# Editing a minibinder against an AraC effector-binding domain

The target is a bacterial AraC effector-binding domain-containing protein, possibly a single domain of it, and the binder is a helical protein of 89 residues. All structures and binding effects here are predicted, not measured.

Target sequence: MEIVEAPKVVALPERNYAGIRTVTPFKGMFLVRDRLMKELHARFDQGDTFFRLHVIDMAGEMHVEVGIVTGAAVEPDGRVLPGVLPAGDYATMTYVGHGRRANRTLLEWIRGNDLAMDCVEDPAGDRFGCRYELYRTDPRTERMKTRWQTQLAIRLDR

Starting design: MSFEILKELKEKFKKVKESGSEEDFDDFLEDLYIFLDKFFFGGFYEEGISPEIFSLMKEIYDYVEYMSKFEEISEEDFDSFAKLVEKLL

The predicted pose of the binder on its target:
């Protein structure tokens, strides 16, 4: 794992996107991501793609969404719905390689800086205001995931 | 498939089992991910691989991907993963 951009707090604006939201077990969720990315790219050829984690329940159901950032709000089209990445302060980090050390590094950095994630914990899982992986590498031209530049982003609580 | 790469992976996996350290586990996962990524997408795919080994490699690859989101791995999940890896290595 290589850090391309170190952990930092960044203020991000509201961003419109076109997305497909679904529920999946934790196991196989990246296969679901890959299928939904292909479906989305059939309709949207431009913009950064991301994988948003709305609810994380490792033992149950993950609520996930694959999206493409757009310039303006889009009209609903079947499973493809308009969405918004909310404005706010985000903890961000960009890496290449396997995400385990990257995710740990970012989460430990957040805790070590006494920052709070926009997250509500309950028995049904962790609900995030906005948590995503943004792929700066186009998966259509670079198939090796170990070469992808991936930005981790977690919206912070005020 | 290169015996040298598989031998190195086998040695790293043995180190993980002996140490129980998260650092050794992460080192192993990163090398395993690169190996599988090269096999499936890096042009190292070999047609002589049995359907059983190919399916095993896909299952391990899927496991390695969602390991990126584990803060803690349960003993049950580690045992399941380790059994798959032992069949490959």
């Amino acid at each position: 794992m290589e850090i391309v951009e170190a952990p930092k707090v960044v203020a991000l604006p509201e961003r419109n996107y076109a997305g497909i939201r679904t529920v999946t077990p934790f196991k196989g969720m990246f296969l679901v991501r890959d299928r939904l990315m292909k479906e989305l790219h059939a309709r949207f050829d431009q913009g950064d793609t991301f994988f948003r984690l709305h609810v994380i329940d490792m033992a149950g159901e993950m609520h996930v969404e694959v999206g493409i950032v757009t310039g303006a709000a889009v009209e609903p089209d079947g499973r493809v719905l308009p969405g918004v990445l909310p404005a706010g302060d985000y903890a961000t980090m960009t890496y290449v390689g396997h995400g385990r050390r990257a995710n740990r590094t970012l989460l430990e950095w957040i805790r070590g800086n006494d920052l709070a994630m926009d997250c509500v914990e309950d028995p049904a899982g962790d609900r995030f205001g906005c948590r995503y992986e943004l792929y700066r590498t186009d998966p259509r031209t670079e198939r090796m995931k170990t070469r992808w530049q991936t930005q981790l982003a977690i919206r912070l609580d005020r | 498939m290169s015996f040298e790469i598989l031998k190195e992976l086998k040695e790293k996996f043995k180190k993980v089992k002996e140490s129980g350290s998260e650092e050794d586990f992460d080192d192993f996962l990163e090398d395993l991910y690169i190996f599988l990524d090269k096999f499936f997408f890096g042009g190292f795919y070999e047609e002589g691989i049995s359907p059983e080994i190919f399916s095993l490699m896909k299952e391990i690859y899927d496991y390695v991907e969602y390991m990126s989101k584990f803060e803690e791995i349960s003993e049950e999940d580690f045992d399941s993963f380790a059994k798959l890896v032992e069949k490959l290595l």

The binder docks mainly through helices 2 and 3. Acidic residues on helix 2 face the target's Arg100, Arg101 and Arg104, while the far end of that helix lies against target residues 143 to 146. Helix 3 and the following loop cover the target's Phe26, Met29, Phe30 and Leu53. The starting design is the first lead, and each step edits the current lead.

## Step 1: G42E

The binder's Gly42 sits in a loop, just grazing the target's Met144. G42E is predicted to weaken binding. Glu42 rests against Met144 and forms a salt bridge with target Arg147, so its own contacts do not explain the loss. The edit is dropped.

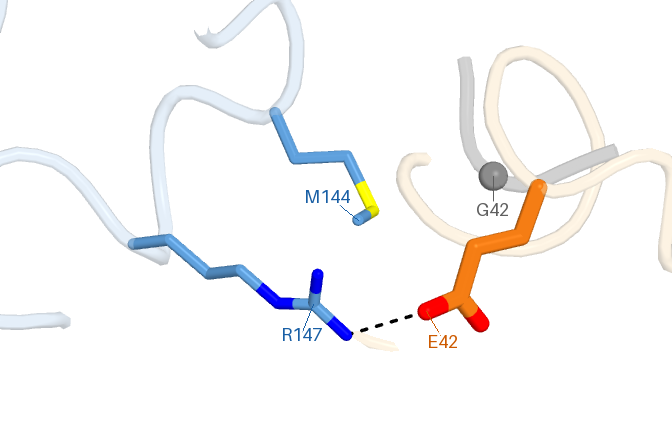
G42E beside target Met144 and Arg147, with the old side chain gray, the new one orange and target residues blue. Throughout, dashed lines are the polar contacts of just the one model drawn; a bond that most other predictions lack is treated as absent in the text.

## Step 2: K69M

The binder's loop residue Lys69 lies against target Phe26, Met29, Phe30 and Leu53. It bonds with target Asn103 and Glu133 but sits near the like charge of Arg131. Incorporating K69M is expected to boost affinity. Met69 gives up the polar bonds and contacts Phe26 and Leu53. A neutral chain probably suits this greasy pocket because it avoids both burying a charge and repelling Arg131. This design becomes the current lead.

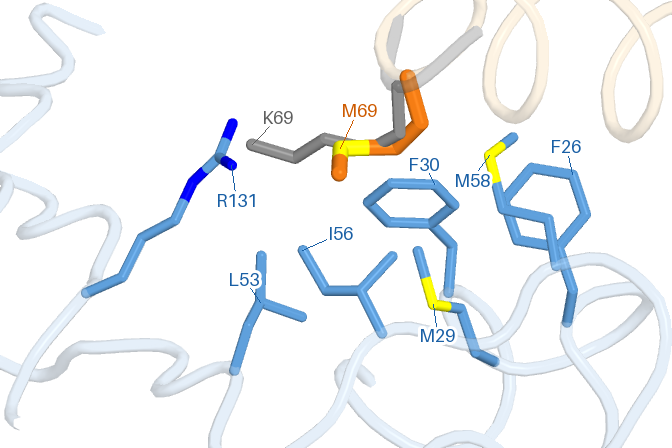
K69M among target Phe26, Met29, Phe30, Leu53 and Arg131.

## Step 3: F41W, E65V and M69L

The binder's Phe41 touches target Arg143 and Met144, and its Met69 touches Phe26 and Leu53. Its Glu65, on helix 3, lies against target Phe30 and pairs with Arg33 and Lys145, though close to the acidic Asp34. With these edits, the complex is predicted to form less readily. Trp41 and Leu69 keep the old partners, Leu69 adding target Met29, while Val65 keeps only Phe30. The lost salt bridges are a plausible cause, but no edit is isolated. None is kept.

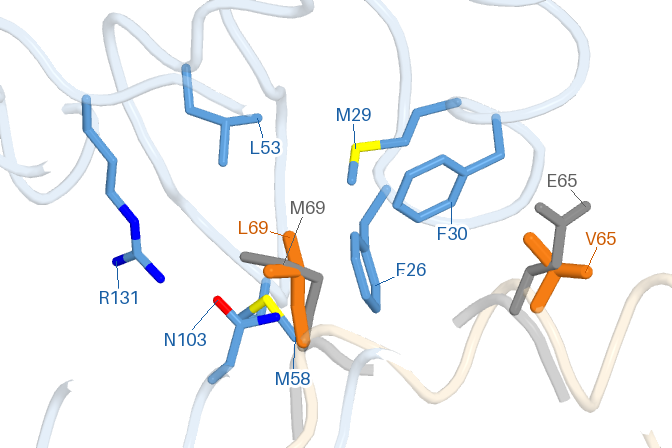
M69L and E65V with target residues including Phe26, Met29, Phe30 and Leu53.

## Step 4: E23D

The binder's Glu23, on helix 2, makes a backbone hydrogen bond to target Arg101. E23D leaves predicted binding about unchanged. Asp23 keeps that bond and adds a salt bridge, perhaps redundant because other binder acids already surround Arg101. The current lead stands.

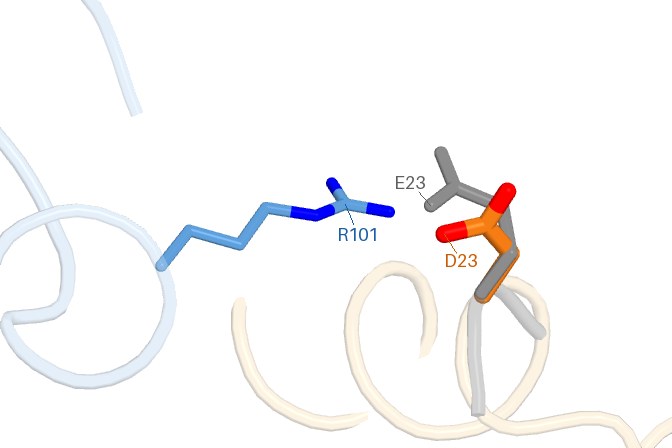
E23D next to target Arg101.

## Step 5: I34T

The binder's Ile34, midway along helix 2, rests on target Thr146. Incorporating I34T should scarcely alter modelled affinity. The smaller Thr34 only brushes Thr146, suggesting that this contact contributes little. Ile34 stays.

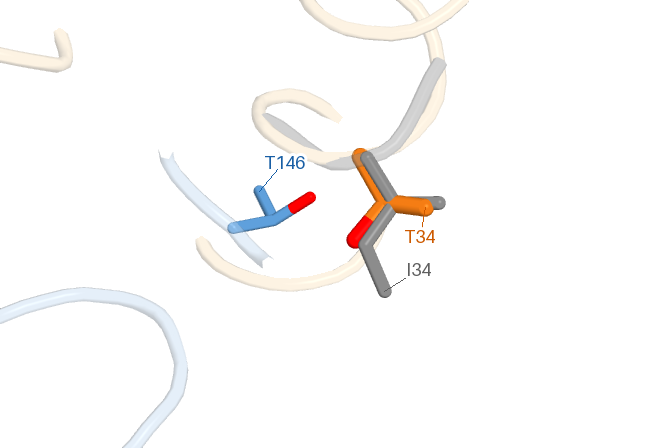
I34T next to target Thr146.

## Step 6: D26P

The binder's Asp26, on helix 2, forms salt bridges with target Arg100, Arg101 and Arg104. If the binder undergoes D26P, the complex is expected to form less readily. Pro26 touches only Arg101, and the binder's Glu30 also loses its bridge to that residue. Removing the charge probably hurts, and proline may strain the helix too. The edit is rejected.

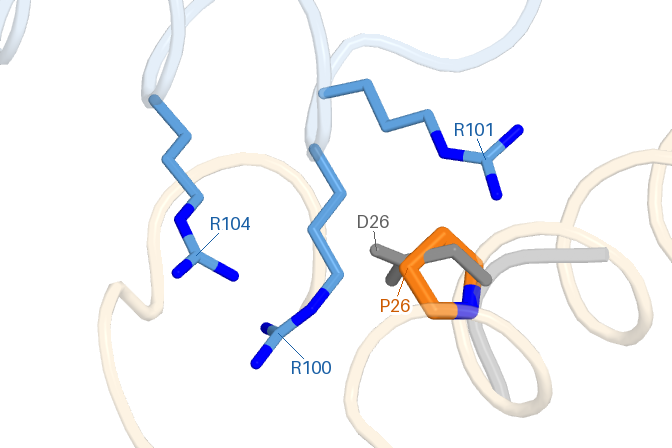
D26P facing target Arg100, Arg101 and Arg104.

## Step 7: S68N

The binder's Ser68 ends helix 3, touching target Gly99 and making a backbone hydrogen bond to Asn103. S68N has little predicted effect on binding. Asn68 retains both contacts and adds a backbone bond with target Arg100, possibly offset as the binder's Glu23 and Asp26 lose bonds to Arg101. Ser68 remains.

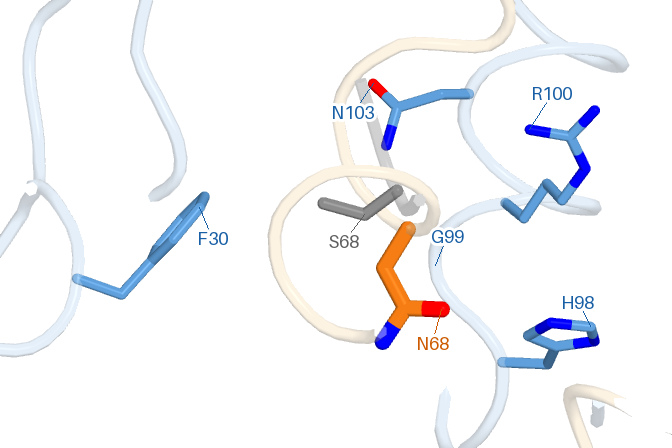
S68N near target Gly99, Arg100 and Asn103.

## Step 8: L29F, I34D and F70T

On the binder, Leu29 skims target His98 and Arg100, and Ile34 touches Thr146. The binder's Phe70 contacts target Phe26 and Met58 and makes a backbone bond to Arg100. Incorporating these edits is predicted to reduce affinity. Phe29 leans on Arg100 and Asp34 hydrogen bonds to His98, but Thr70 has no lasting partner. Lost nonpolar contact may be responsible, though the edits cannot be separated. All are discarded.

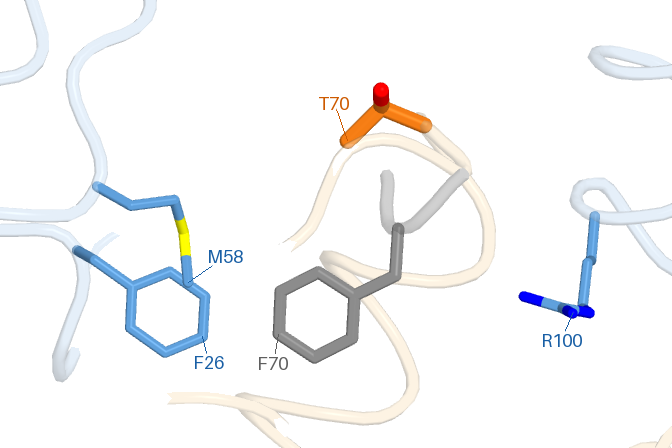
F70T with target Phe26, Met58 and Arg100.

## Step 9: Y61Q

The binder's Tyr61, on helix 3, hardly reaches target Lys145. With Y61Q, the modelled complex forms about as readily. Gln61 makes no consistent contact, so the position seems peripheral. The current lead is retained.

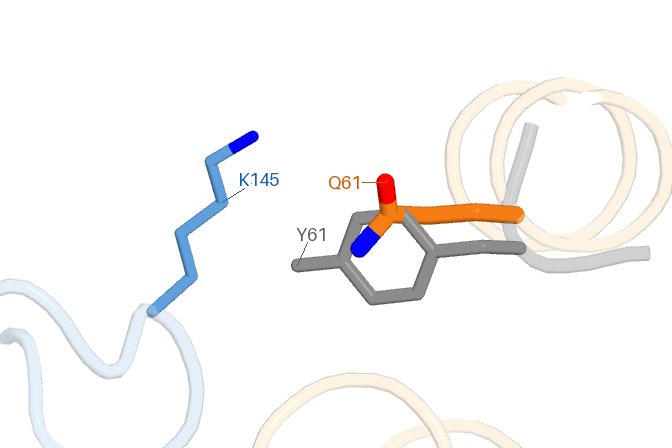
Y61Q near target Lys145.

## Step 10: E22Q

The binder's Glu22, early in helix 2, pairs with target Arg100 and Arg104. E22Q leaves computed binding much the same. Gln22 hydrogen bonds to both arginines, suggesting that a charge is dispensable here. The edit is not adopted.

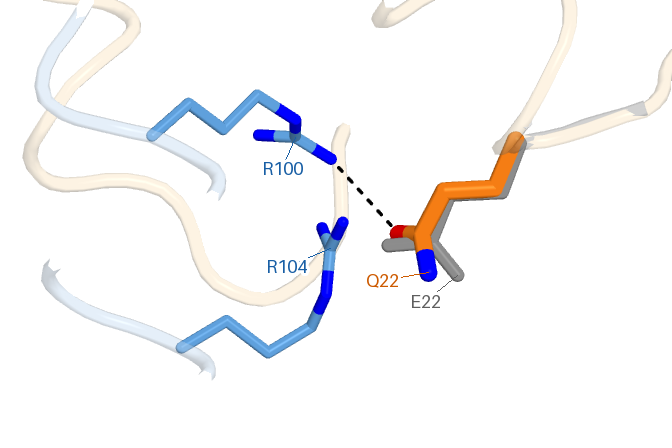
E22Q facing target Arg100 and Arg104.

## Step 11: Y66S

The binder's Tyr66, on helix 3, covers target Phe26, Lys27 and Phe30. Incorporating Y66S is not expected to alter affinity appreciably. Ser66 touches Phe26 and hydrogen bonds to its backbone, while the binder's Glu59 and Tyr63 pick up Lys27. These gains may compensate for the missing ring. Tyr66 stays.

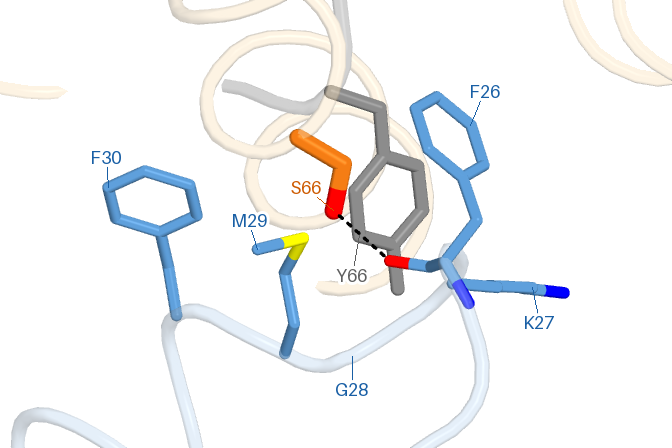
Y66S alongside target residues Phe26 to Phe30.

## Step 12: Y66M, F70P and D77Y

The binder's Tyr66 covers target Phe26, Lys27 and Phe30, and its Phe70 meets Phe26, Met58 and Arg100. Its Asp77, on helix 4, has no stable partner. After these edits, the complex is predicted to form more readily. Met66 holds Phe26 and Lys27, Pro70 lies against target Arg100, Asn103 and Arg104, and Tyr77 reaches Phe26. Proline may stiffen the loop while tyrosine takes over covering Phe26, but no single edit can be credited. All three enter the current lead.

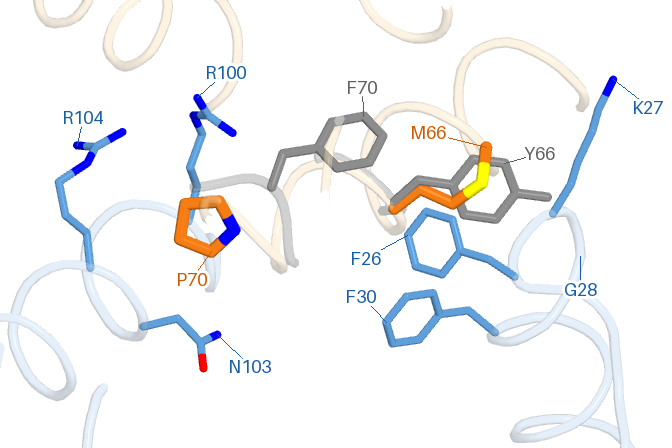
Y66M and F70P with target residues including Phe26, Lys27, Arg100, Asn103 and Arg104.

## Step 13: D26I

The binder's Asp26 still bridges target Arg100, Arg101 and Arg104. D26I weakens predicted binding. Ile26 presses against Arg100 and Arg101 but cannot balance their charge. Isoleucine fits a helix better than proline does, so the two results together point to the missing carboxylate. Asp26 is kept.

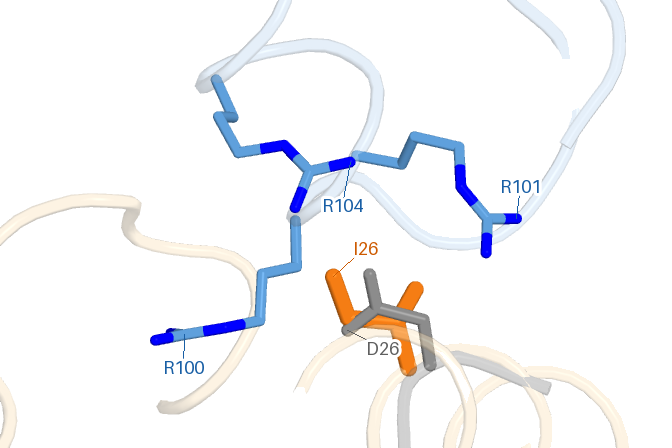
D26I facing target Arg100, Arg101 and Arg104.

## Step 14: E22D

In the current lead, Glu22 touches and pairs with target Arg104. Incorporating E22D should leave computed affinity roughly level. The shorter Asp22 loses regular contact with the target, again suggesting that this position adds little. Glu22 remains.

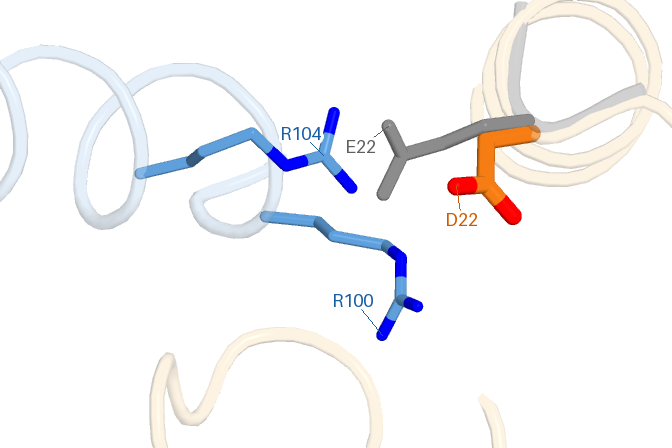
E22D near target Arg100 and Arg104.

## Step 15: D37E, G42E and S80E

The binder's Asp37, on helix 2, touches target Met144 and hydrogen bonds to the Lys145 backbone and to Thr146. Its Gly42 grazes Met144, and its Ser80, on helix 4, has no regular partner. With these edits, the complex is expected to form about as readily. Glu37 preserves the hydrogen bonds, Glu42 again pairs with target Arg147, and Glu80 stays unengaged. The other edits or the newer lead may mask the earlier cost of G42E. None is carried forward.

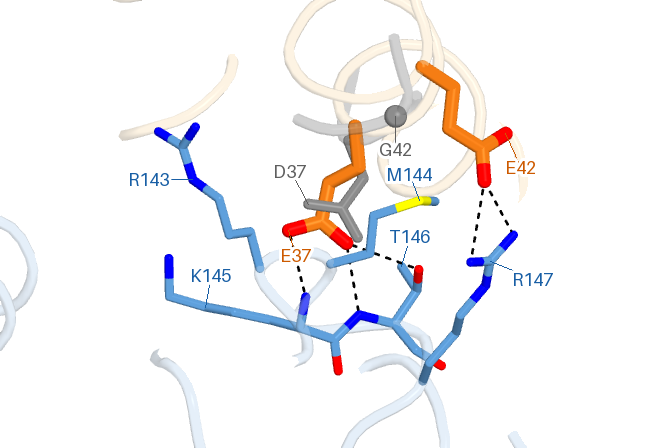
D37E and G42E along target residues Arg143 to Arg147.

## Step 16: M67F

The binder's Met67, on helix 3, makes a backbone hydrogen bond to target Arg100. M67F leaves predicted binding essentially unchanged. Phe67 makes the same bond, which presumably depends little on the side chain. The current lead stands.

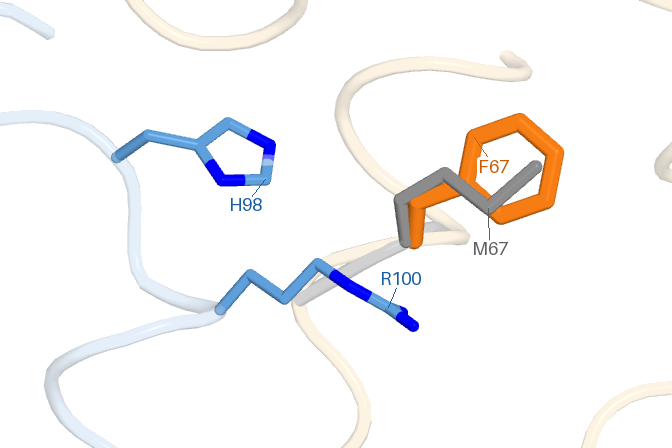
M67F near target His98 and Arg100.

## The final design and what the target wants

The best design is the lead from step 12, carrying Y66M, K69M, F70P and D77Y. Its predicted binding is far better than the start's, and its interface is modelled with confidence.

Final design: MSFEILKELKEKFKKVKESGSEEDFDDFLEDLYIFLDKFFFGGFYEEGISPEIFSLMKEIYDYVEMMSMPEEISEEYFDSFAKLVEKLL

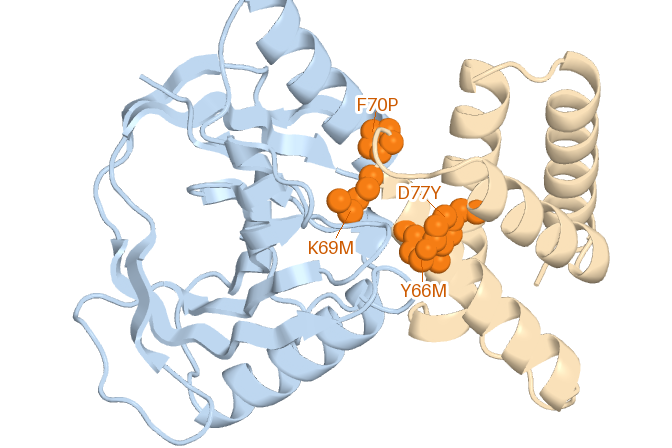
The final complex, with the target pale blue, the binder pale orange and side chains that differ from the start as orange spheres.

The predictions favor an acidic helix facing the target's Arg100, Arg101 and Arg104. The binder's Asp26 is central, flanked by Glu23, Asp27 and Glu30, and proline or isoleucine in its place is best avoided. Further along, an acid at binder position 37 maintains hydrogen bonds to target Lys145 and Thr146. Glu65 also looks worth keeping for its bridges to target Arg33 and Lys145, though it is never edited alone.

Around the target's Phe26, the predictions favor uncharged packing: methionine rather than lysine at binder position 69, with Met66, Pro70 and Tyr77 supported only as a set. Binder positions 22, 23, 34, 61, 67 and 68 tolerate the single replacements tried. Extra salt bridges at the rim, from Asp23 or Glu42, bring no predicted gain.